# Reading an antibody interface on the RNase P protein

The target is the ribonuclease P protein component from Gammaproteobacteria, possibly a single domain of it. In bacteria this protein partners the RNA that trims precursor tRNAs.

Target sequence: MTASNPSQALLRRTAGFPRLKRLTKAKDFGRVFANPTRSSDRYFTALSHPNTGNTARLGLTVSRRIARNAVDRNRLKRLVREVFRCQQDLPLLDFVVLANKAAPAAENRVLRDSLQRHFDILVARMD

The binder is an antibody Fv, a VH domain paired with a VL domain. Residues are numbered sequentially along each chain.

Starting design: VH: QVQLQQPGAELVKPGASVKLSCKASGYTFKYYYMNWVKQRPGQGLEWIGNIFPSSGRIHYNEKFKNKATLTVDTSSSTAYMQLSSLTSDDSAVYYCANLSYRRNYWGQGTLVTVSA VL: DIVMTQAAPSVPVTPGESVSISCRSSKSLVDGIGNSSLYWFLQRPGQSPQLLIYRKSNRASGVPDRFSGSGSGTAFTLRISRVEAEDVGVYYCLQTWEALYTFGAGTKLELK

Computed backbone of the complex, before any changes:
């Protein structure tokens, strides 16, 4: 969805991650896990749940069972944050992204495509 | 109510192209992938590809990458699939479908017959 | 590509009987929370396909509880208890685990 004002769309795309838009507390993760909208493929499992705040938020988890090296885990976390940051007009949802077994070995291009598909699916709405 | 409206039939000559339409109503068209599925007479379902109307992002089955071209017109909530260089192997029913588990809907299909 | 195999092209059944339809994937479809990206569809004669089961074991809205899905990893089963005449048709599995979706070849349920 494009914004009606191109300057506002560009501002949203370049605003980056200026404030913590992260889920960090167990209770926030718990709400998402209790009744999520879901999208999964071999690289990621993505979940969402409505929030009562003023912005979309992102929680992410890359377990040591999925990526043993901290470098690999940080790479995956960075890719998830980058794709999340570049989303436009996200609804007021809390998102949780879990890496799956195929993610560490995959190219960044493949991982970004996977994440983008998941965000596309998760922002879909019941009319 | 959700509907995916497709023309019932298309008769085309070998070597020609055809552009199949799928008009969506009853849901927010631009926020759901539109999928296309082929079924030859007496045969199973083959996934051709999908398109996300909001961005135009497309995924193709490699078998159909040089046969099918997916587009959308979001102002009319219509998805299109163009099939090129038609042969008898392209004679089939072609469905458009939303494959979301919350919004799983299929068109009635368009029967494409490639005949000299 | 993930290959989806439905080994039985048809299964004969007597009304009232229970039947199982199998689907096998060439790769594990299990995600990080234990769900599988595996769907079951029924196509009745002359109709478009309809969704029966999503994510391995969840019944779609309006689907009778005599339909159930199960499986693990690469092996999946659709069970139909007390088969009725309206259950006749072709059953397809679908994987959405990769961006390139693939259907199984289908299993036709036929009345004896």
């Amino acid at each position: 969805m494009t914004a009606s004002n191109p300057s506002q769309a560009l501002l949203r795309r370049t605003a980056g991650f200026p404030r913590l838009k992260r889920l960090t507390k167990a209770k926030d993760f718990g709400r998402v896990f209790a009744n999520p909208t879901r999208s999964s493929d071999r690289y990621f499992t993505a979940l969402s749940h409505p929030n009562t705040g003023n912005t979309a938020r992102l929680g992410l988890t890359v377990s040591r069972r999925i990526a043993r090296n901290a470098v690999d885990r940080n790479r995956l976390k960075r890719l998830v944050r980058e794709v999340f940051r570049c989303q436009q007009d996200l609804p007021l949802l809390d998102f949780v992204v879990l890496a799956n077994k195929a993610a560490p070995a995959a190219e960044n291009r493949v991982l970004r495509d996977s994440l983008q598909r998941h965000f596309d699916i998760l922002v879909a709405r019941m009319d | 109510q959700v509907q995916l409206q497709q023309p019932g039939a298309e008769l085309v000559k070998p070597g020609a192209s055809v552009k199949l339409s799928c008009k969506a109503s009853g849901y927010t068209f631009k926020y759901y992938y539109m999928n296309w599925v082929k079924q030859r007479p007496g045969q199973g379902l083959e996934w051709i590809g999908n398109i996300f109307p909001s961005s135009g992002r497309i995924h193709y089955n490699e078998k159909f990458k040089n046969k099918a071209t997916l587009t959308v017109d979001t102002s009319s909530s219509t998805a299109y699939m163009q099939l090129s260089s038609l042969t008898s192997d392209d004679s089939a029913v072609y469905y458009c479908a939303n494959l979301s588990y919350r919004r799983n809907y299929w068109g009635q299909g368009t029967l494409v017959t490639v005949s000299a | 590509d993930i290959v989806m195999t439905q080994a039985a092209p048809s299964v004969p059944v007597t009304p009232g009987e229970s039947v199982s339809i199998s689907c096998r994937s060439s790769k594990s479809l299990v995600d990080g929370i234990g769900n599988s990206s595996l769907y079951w569809f029924l196509q009745r004669p002359g109709q478009s396909p309809q969704l029966l089961i999503y994510r391995k074991s969840n019944r779609a809205s309006g689907v009778p509880d005599r339909f159930s899905g199960s499986g693990s990893g690469t092996a999946f089963t659709l069970r139909i208890s007390r088969v009725e005449a309206e259950d006749v048709g072709v059953y397809y599995c679908l994987q959405t685990w990769e961006a390139l979706y693939t259907f199984g070849a289908g299993t036709k349920l036929e009345l004896k």

Nothing here is measured: the structures are modelled, and each shift in binding is a structure prediction model's own judgement of that variant's interface. Whether any design really binds is unknown.

In the starting model, VH lies along a helical face and the tail after it. VH Tyr33 and Phe52 meet target Asp120, Arg57 pairs with Asp120, His59 reaches Asp113 and Arg117, and Arg103 sits by Asp127. VL covers strands and a loop. VL Trp97 rests on target Ser40, Asp41 and Arg42, Glu98 forms a salt bridge with Arg42, and Asp31 and Ser37 hydrogen-bond at Ser40. The backbone of VL Gly32 bonds to Thr45 and Asn100.

Each candidate below is compared with the reference, the best design so far.

## 1. VH tyrosine 32 to leucine

VH Tyr32, in CDR-H1, lies against target Ala124. What happens when leucine replaces it?

Prediction: predicted affinity increases, and this candidate becomes the reference. Leu32 keeps Ala124 and adds Met126, while VL Gly32 loses its backbone bond to Thr45. A likely reason is that a flexible, nonpolar side chain suits these two nonpolar neighbors.

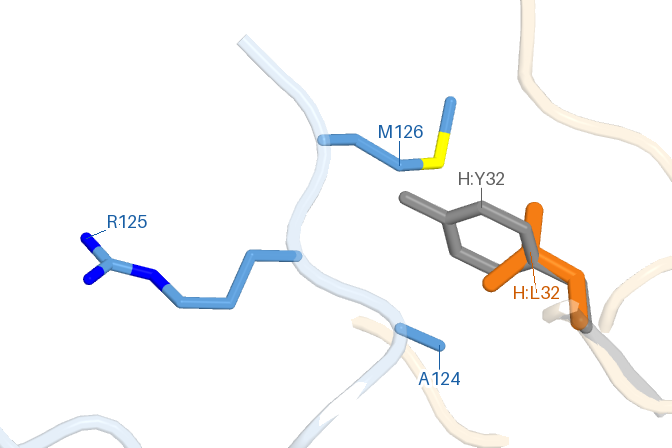
VH tyrosine 32 (gray) to leucine (orange), with target Ala124, Arg125 and Met126 in blue. Here and below, any dashes link polar atoms that lie close in one sampled model; the discussion ignores those that don't recur across predictions.

## 2. VH tyrosine 31 to arginine

Next door in CDR-H1, VH Tyr31 also rests on target Ala124. Does arginine serve as well?

Prediction: predicted affinity decreases, so the reference stays. The model gives no reliable placement for Arg31, and so no new contacts to read. Perhaps a charged side chain is a poorer partner than an aromatic ring for small, nonpolar Ala124.

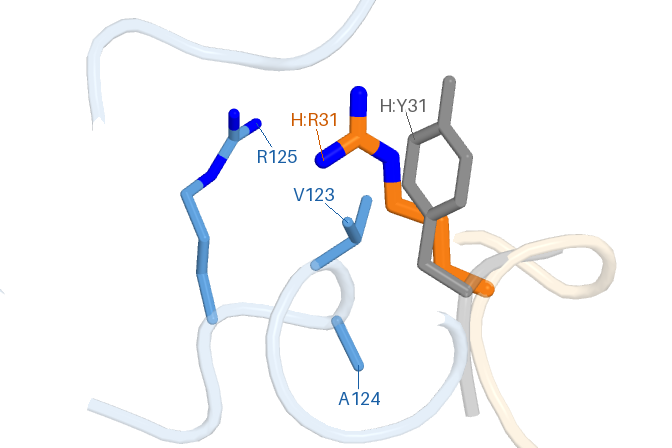
VH tyrosine 31 to arginine, with target Val123, Ala124 and Arg125.

## 3. VL alanine 99 to phenylalanine

VL Ala99, in CDR-L3, sits against target Arg117. Would a large aromatic ring do more there?

Prediction: a large decrease in predicted affinity; the reference is unchanged. Phe99 has no trustworthy pose. The ring is much bulkier than alanine's methyl group, so lack of room is a plausible cause.

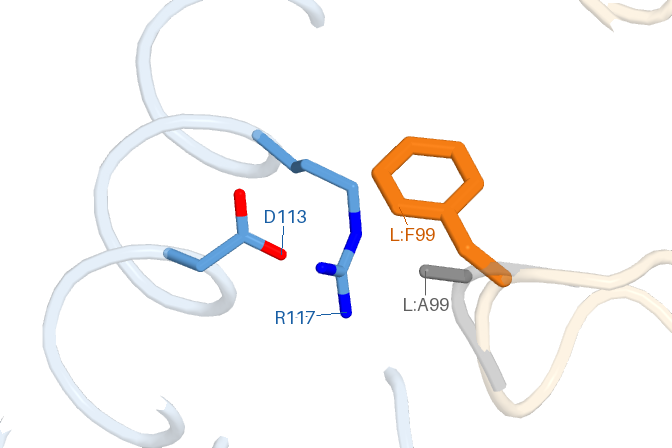
VL alanine 99 to phenylalanine, laid onto the earlier design's pose, with target Asp113 and Arg117.

## 4. VH tyrosine 31 to threonine, VH leucine 32 to alanine, VL alanine 99 to serine

This candidate combines three mutations. VH Tyr31 touches target Ala124, VH Leu32 touches Ala124 and Met126, and VL Ala99 touches Arg117. Can smaller or more polar side chains hold these spots?

Prediction: predicted affinity decreases greatly, and none of the three is kept. No new contacts can be read with confidence. Both VH replacements are smaller, which probably costs nonpolar contact, but the trio cannot be separated.

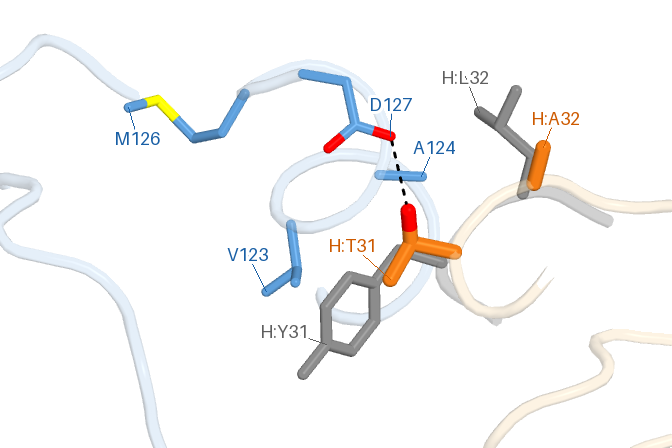
VH tyrosine 31 to threonine and leucine 32 to alanine, with target Val123, Ala124, Met126 and Asp127.

## 5. VH arginine 103 to tyrosine

In CDR-H3, VH Arg103 makes only light contact with target Met126 and Asp127. Is its positive charge dispensable?

Prediction: apparently not, since predicted affinity decreases by a large margin and the reference stands. Tyr103 is not placed reliably. Losing a positive charge near acidic Asp127 may contribute, though so light a contact hardly explains so large a drop.

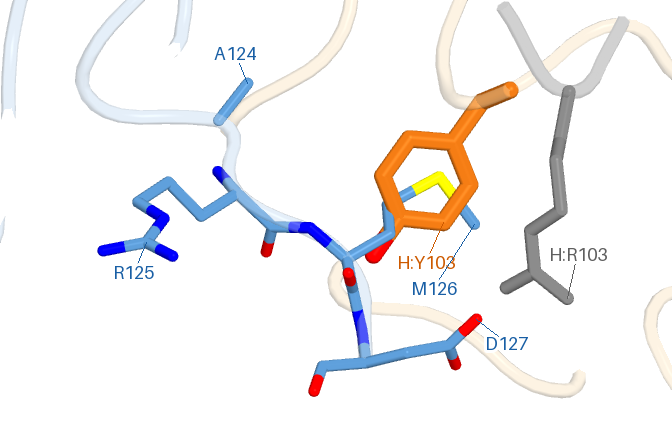
VH arginine 103 to tyrosine, laid onto the earlier design's pose, with target Ala124, Arg125, Met126 and Asp127.

## 6. VL tryptophan 97 to tyrosine

VL Trp97, in CDR-L3, covers target Ser40, Asp41 and Arg42, and its backbone bonds to the backbone of Arg42. Will a smaller aromatic residue do?

Prediction: there is a large decrease in predicted affinity, and tryptophan remains in the reference. The model settles on no dependable contacts for Tyr97. Tyrosine offers less surface than tryptophan, which may leave this patch less well covered.

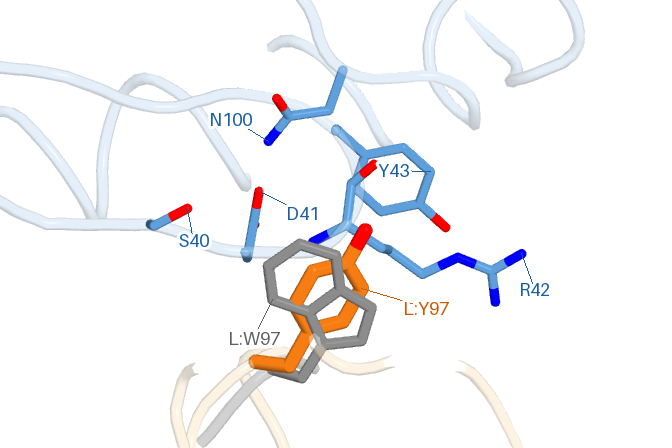
VL tryptophan 97 to tyrosine, laid onto the earlier design's pose, with target Ser40, Asp41, Arg42, Tyr43 and Asn100.

## 7. VH tyrosine 101 to phenylalanine

VH Tyr101, in CDR-H3, just grazes target Ile121. This mutation removes one hydroxyl group. Does that matter?

Prediction: predicted affinity decreases sharply, so Tyr101 stays. Phe101 has no confident position. The reference shows only a faint contact here, and that does not explain the size of the loss.

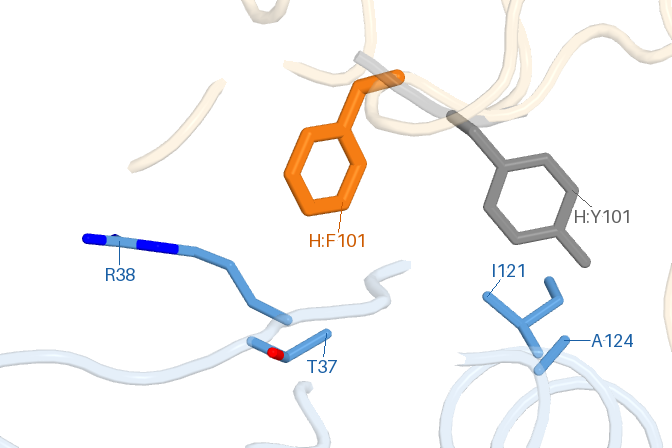
VH tyrosine 101 to phenylalanine, laid onto the earlier design's pose, with target Thr37, Arg38, Ile121 and Ala124.

## 8. VH tyrosine 33 to phenylalanine

The same hydroxyl removal is now made in CDR-H1. VH Tyr33 hydrogen-bonds to target Asp120 and lies against Asp120 and Ile121. Can the ring manage alone?

Prediction: it seems not. Predicted affinity decreases greatly and the reference holds. No contacts for Phe33 can be trusted, but phenylalanine cannot make the side-chain hydrogen bond to Asp120, a likely part of the loss.

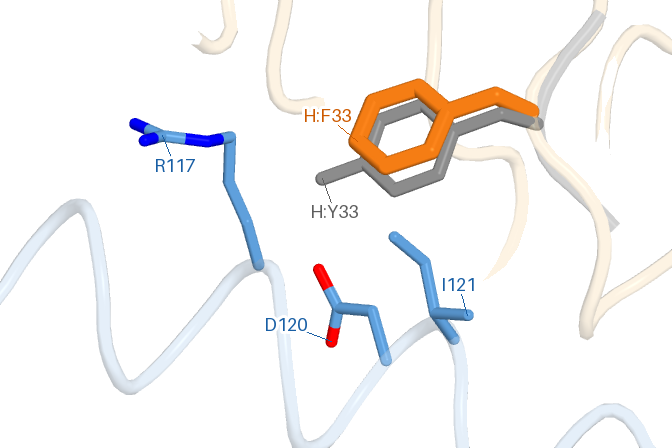
VH tyrosine 33 to phenylalanine, laid onto the earlier design's pose, with target Arg117, Asp120 and Ile121.

## 9. VH tyrosine 27 to glycine, VH arginine 103 to tyrosine, VL alanine 99 to lysine

VH Tyr27 has no steady target contact, VH Arg103 lightly meets target Met126 and Asp127, and VL Ala99 touches Arg117. What does the combination do?

Prediction: predicted affinity falls far below the reference, which is retained. The new side chains have no reliable poses. Arginine 103 to tyrosine already brought a large decrease alone, and Lys99 would put a positive charge near Arg117; the shares remain unknown.

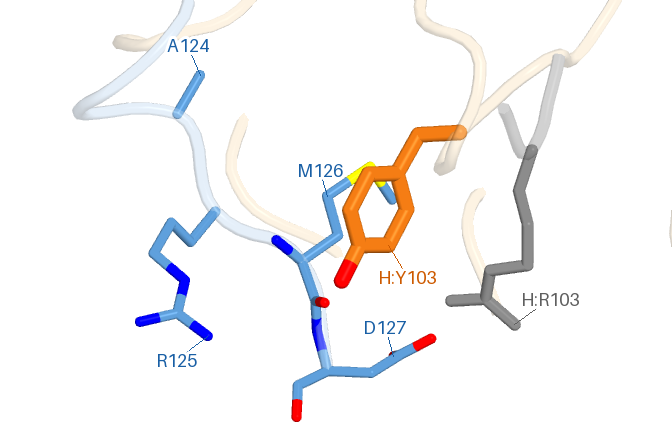
VH arginine 103 to tyrosine, laid onto the earlier design's pose, with target Ala124, Arg125, Met126 and Asp127.

## 10. VH tyrosine 31 to serine, VH isoleucine 58 to threonine, VL asparagine 35 to isoleucine

VH Tyr31 rests on target Ala124, and VL Asn35, in CDR-L1, on Arg38. VH Ile58, in CDR-H2, has no steady contact. Do these substitutions help together?

Prediction: no, predicted affinity decreases greatly and all three are dropped. The model offers no dependable new contacts. Serine is much smaller than tyrosine and may cover Ala124 poorly, but no single mutation can be blamed.

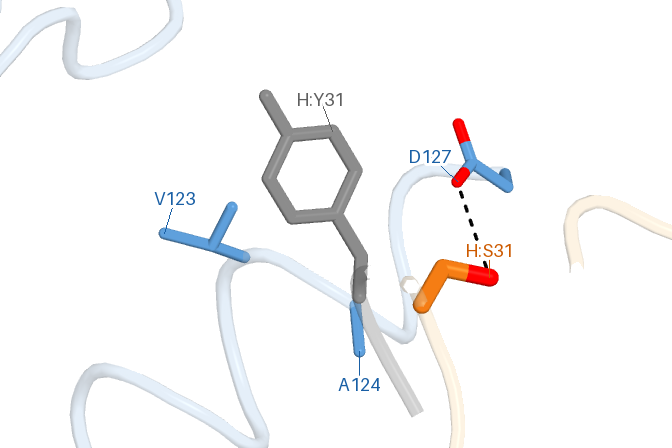
VH tyrosine 31 to serine, with target Val123, Ala124 and Asp127.

## 11. VH serine 100 to tryptophan, VL aspartate 31 to histidine, VL tryptophan 97 to lysine

VH Ser100, in CDR-H3, brushes target Ile121. VL Asp31, in CDR-L1, hydrogen-bonds to Ser40, and VL Trp97 covers Ser40, Asp41 and Arg42. How does this candidate fare?

Prediction: a large decrease in predicted affinity leaves the reference in place. None of the replacements is confidently posed. Lysine at 97 gives up the aromatic surface and brings positive charge toward Arg42, a plausible contributor among three.

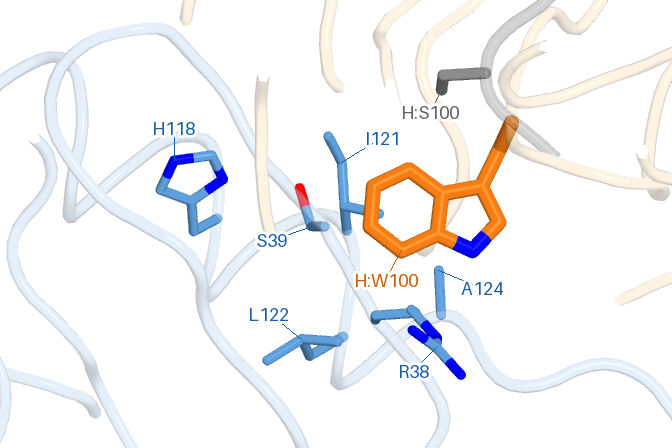
VH serine 100 to tryptophan, laid onto the earlier design's pose, with target Arg38, Ser39, His118, Ile121, Leu122 and Ala124.

## 12. VH tyrosine 105 to phenylalanine, VL aspartate 31 to histidine, VL tryptophan 97 to asparagine

VH Tyr105, in CDR-H3, lies against target Met126. VL Asp31 bonds to Ser40, and VL Trp97 spans Ser40, Asp41 and Arg42. Can asparagine stand in for the tryptophan in this company?

Prediction: predicted affinity again decreases by a wide margin, and the reference survives. There are no reliable new contacts. Asparagine is small and not aromatic, so lost coverage is one possible cause, unseparated from the other two changes.

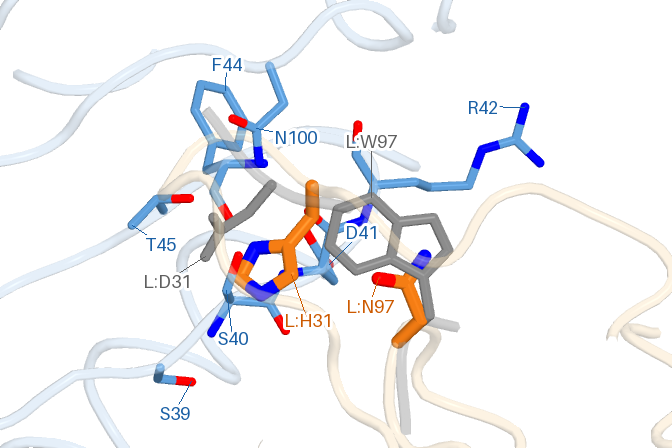
VL tryptophan 97 to asparagine and aspartate 31 to histidine, laid onto the earlier design's pose, with target Ser39, Ser40, Asp41, Arg42, Phe44, Thr45 and Asn100.

## 13. VH phenylalanine 52 to serine, VH tyrosine 105 to asparagine, VL glutamate 98 to leucine

VH Phe52, in CDR-H2, rests on target Asp120, and VH Tyr105 on Met126. VL Glu98, in CDR-L3, forms a salt bridge with Arg42. What follows when all three change?

Prediction: predicted affinity decreases greatly; nothing is carried forward. The model finds no firm pose. Leucine has no charge with which to pair with Arg42, which probably hurts, though the two VH changes may matter as much.

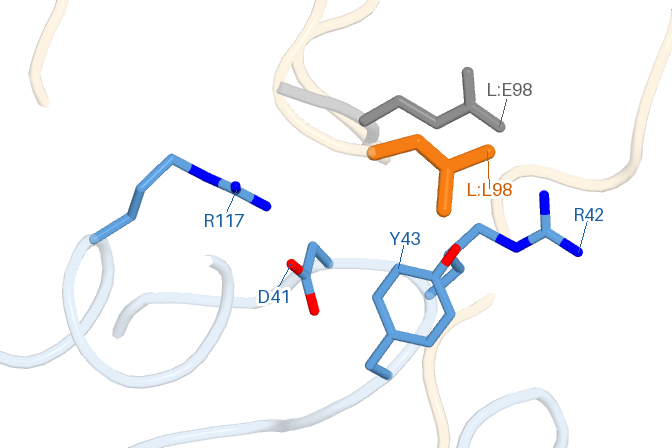
VL glutamate 98 to leucine, laid onto the earlier design's pose, with target Asp41, Arg42, Tyr43 and Arg117.

## 14. VL glycine 32 to valine

VL Gly32, in CDR-L1, has no side chain and makes slight contact with target Thr45 and Asn100. Is there a use for a side chain here?

Prediction: predicted affinity increases greatly, and this candidate becomes the reference. Val32 now touches target Ile66, Leu98 and Asn100, and its backbone bonds to Asn100. Elsewhere, VH Tyr101 gains a hydrogen bond to the backbone of Ile121. The likely reason is nonpolar contact with Ile66 and Leu98 that glycine cannot supply.

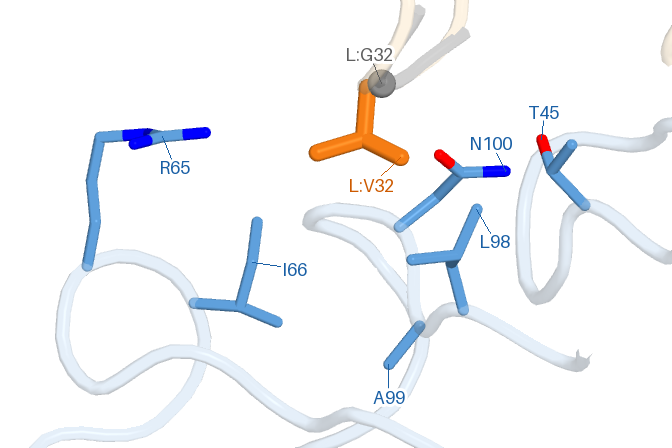
VL glycine 32 to valine, with target Thr45, Arg65, Ile66, Leu98, Ala99 and Asn100.

## 15. VH phenylalanine 52 to leucine, VL aspartate 31 to glutamate, VL alanine 99 to arginine

In the new reference, VH Phe52 meets target Asp120, VL Asp31 hydrogen-bonds to Ser40 and Thr45, and VL Ala99 lightly touches Arg117. Are these conservative and less conservative swaps tolerated together?

Prediction: predicted affinity decreases greatly, so the reference keeps its residues. No new contact is dependable. Arginine at 99 would face Arg117 with like charge, a possible penalty, but the three effects stay entangled.

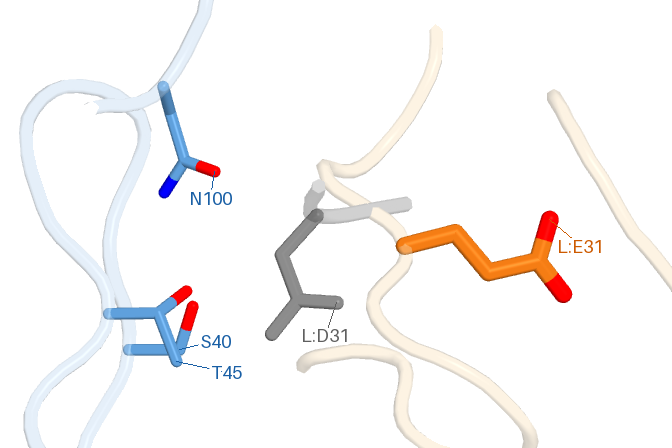
VL aspartate 31 to glutamate, laid onto the earlier design's pose, with target Ser40, Thr45 and Asn100.

## 16. VH tyrosine 31 to arginine, VH isoleucine 58 to threonine, VH serine 100 to glycine

VH Tyr31 now has only slight contact with target Asp120 and Ala124, while VH Ile58 and Ser100 have no steady contact. Does this trio change anything?

Prediction: predicted affinity increases, and all three mutations enter the reference. The contacts do not explain why. Arg31 sits near target Arg125, a like charge; Thr58 and Gly100 touch nothing steadily; and Tyr101 loses its bond to the backbone of Ile121. The gain belongs to the group.

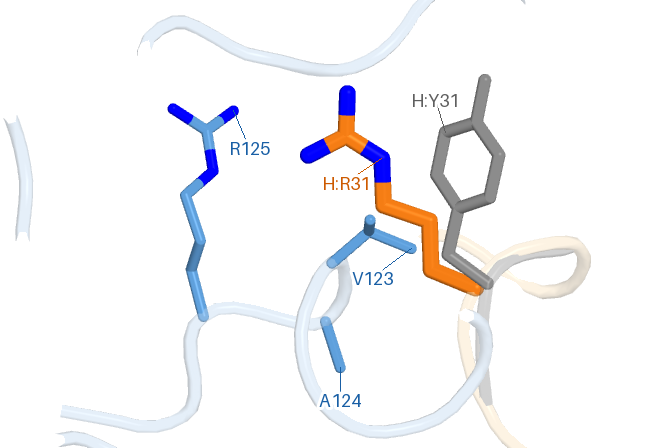
VH tyrosine 31 to arginine, with target Val123, Ala124 and Arg125.

## 17. VH arginine 57 to tyrosine, VH tyrosine 101 to phenylalanine, VL tryptophan 97 to lysine

VH Arg57, in CDR-H2, forms a salt bridge with target Asp113 and lies on Gln116. VH Tyr101 rests on Ile121 and Met126, and VL Trp97 on Ser40, Asp41 and Arg42. Can all three be exchanged?

Prediction: predicted affinity decreases greatly, and the reference is kept. No replacement is placed with confidence. Tyrosine at 57 cannot keep the salt bridge to Asp113, a probable cost, but the individual shares are unresolved.

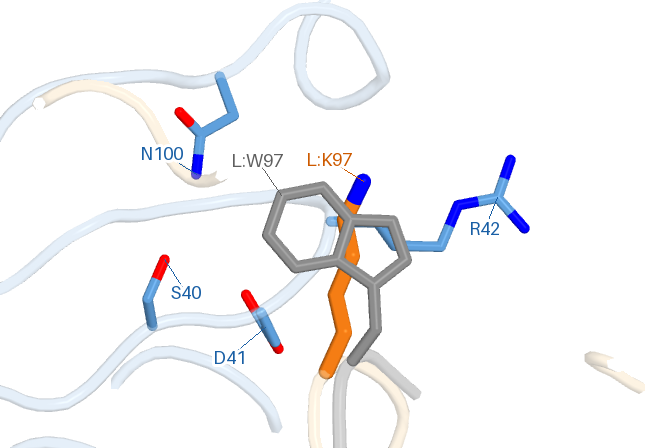
VL tryptophan 97 to lysine, laid onto the earlier design's pose, with target Ser40, Asp41, Arg42 and Asn100.

## The overall best

The best design is the candidate from trial 16. It carries VH Arg31, Leu32, Thr58 and Gly100, plus VL Val32, and its predicted affinity is far higher than the starting design's.

Final design: VH: QVQLQQPGAELVKPGASVKLSCKASGYTFKRLYMNWVKQRPGQGLEWIGNIFPSSGRTHYNEKFKNKATLTVDTSSSTAYMQLSSLTSDDSAVYYCANLGYRRNYWGQGTLVTVSA VL: DIVMTQAAPSVPVTPGESVSISCRSSKSLVDVIGNSSLYWFLQRPGQSPQLLIYRKSNRASGVPDRFSGSGSGTAFTLRISRVEAEDVGVYYCLQTWEALYTFGAGTKLELK

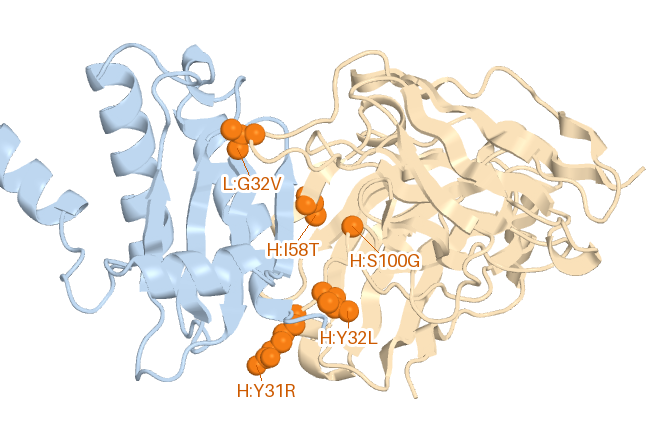
The whole final complex, with the target pale blue, the binder pale orange and the side chains that differ from the start as orange spheres.

## What this target wants from a binder

The predictions favor a compact nonpolar side chain at VL 32, beside target Ile66 and Leu98; valine there gives the clearest gain. They also favor leucine at VH 32, near Ala124 and Met126.

Tyrosine is favored at VH 33, where its hydroxyl can serve Asp120, and at VH 101, where the need is clear but the reason is not. Arginine is favored over tyrosine at VH 103, again with only a partial explanation. At VL 97, tryptophan's broad aromatic surface is preferred: tyrosine fails alone, and lysine and asparagine fail in groups.

Charge pairing looks worth preserving: VH Arg57 with target Asp113, and VL Glu98 with target Arg42. VH Phe52 and VL Asp31 also look worth keeping. All four were changed only in groups, so this advice is tentative.

At VL 99, avoid phenylalanine. Serine, lysine and arginine appear only in losing combinations, so alanine is the safer choice. VH 31 remains open: arginine lowers predicted affinity alone in an early reference, yet belongs to a winning trio later. That is a reminder to retest a mutation when its surroundings change.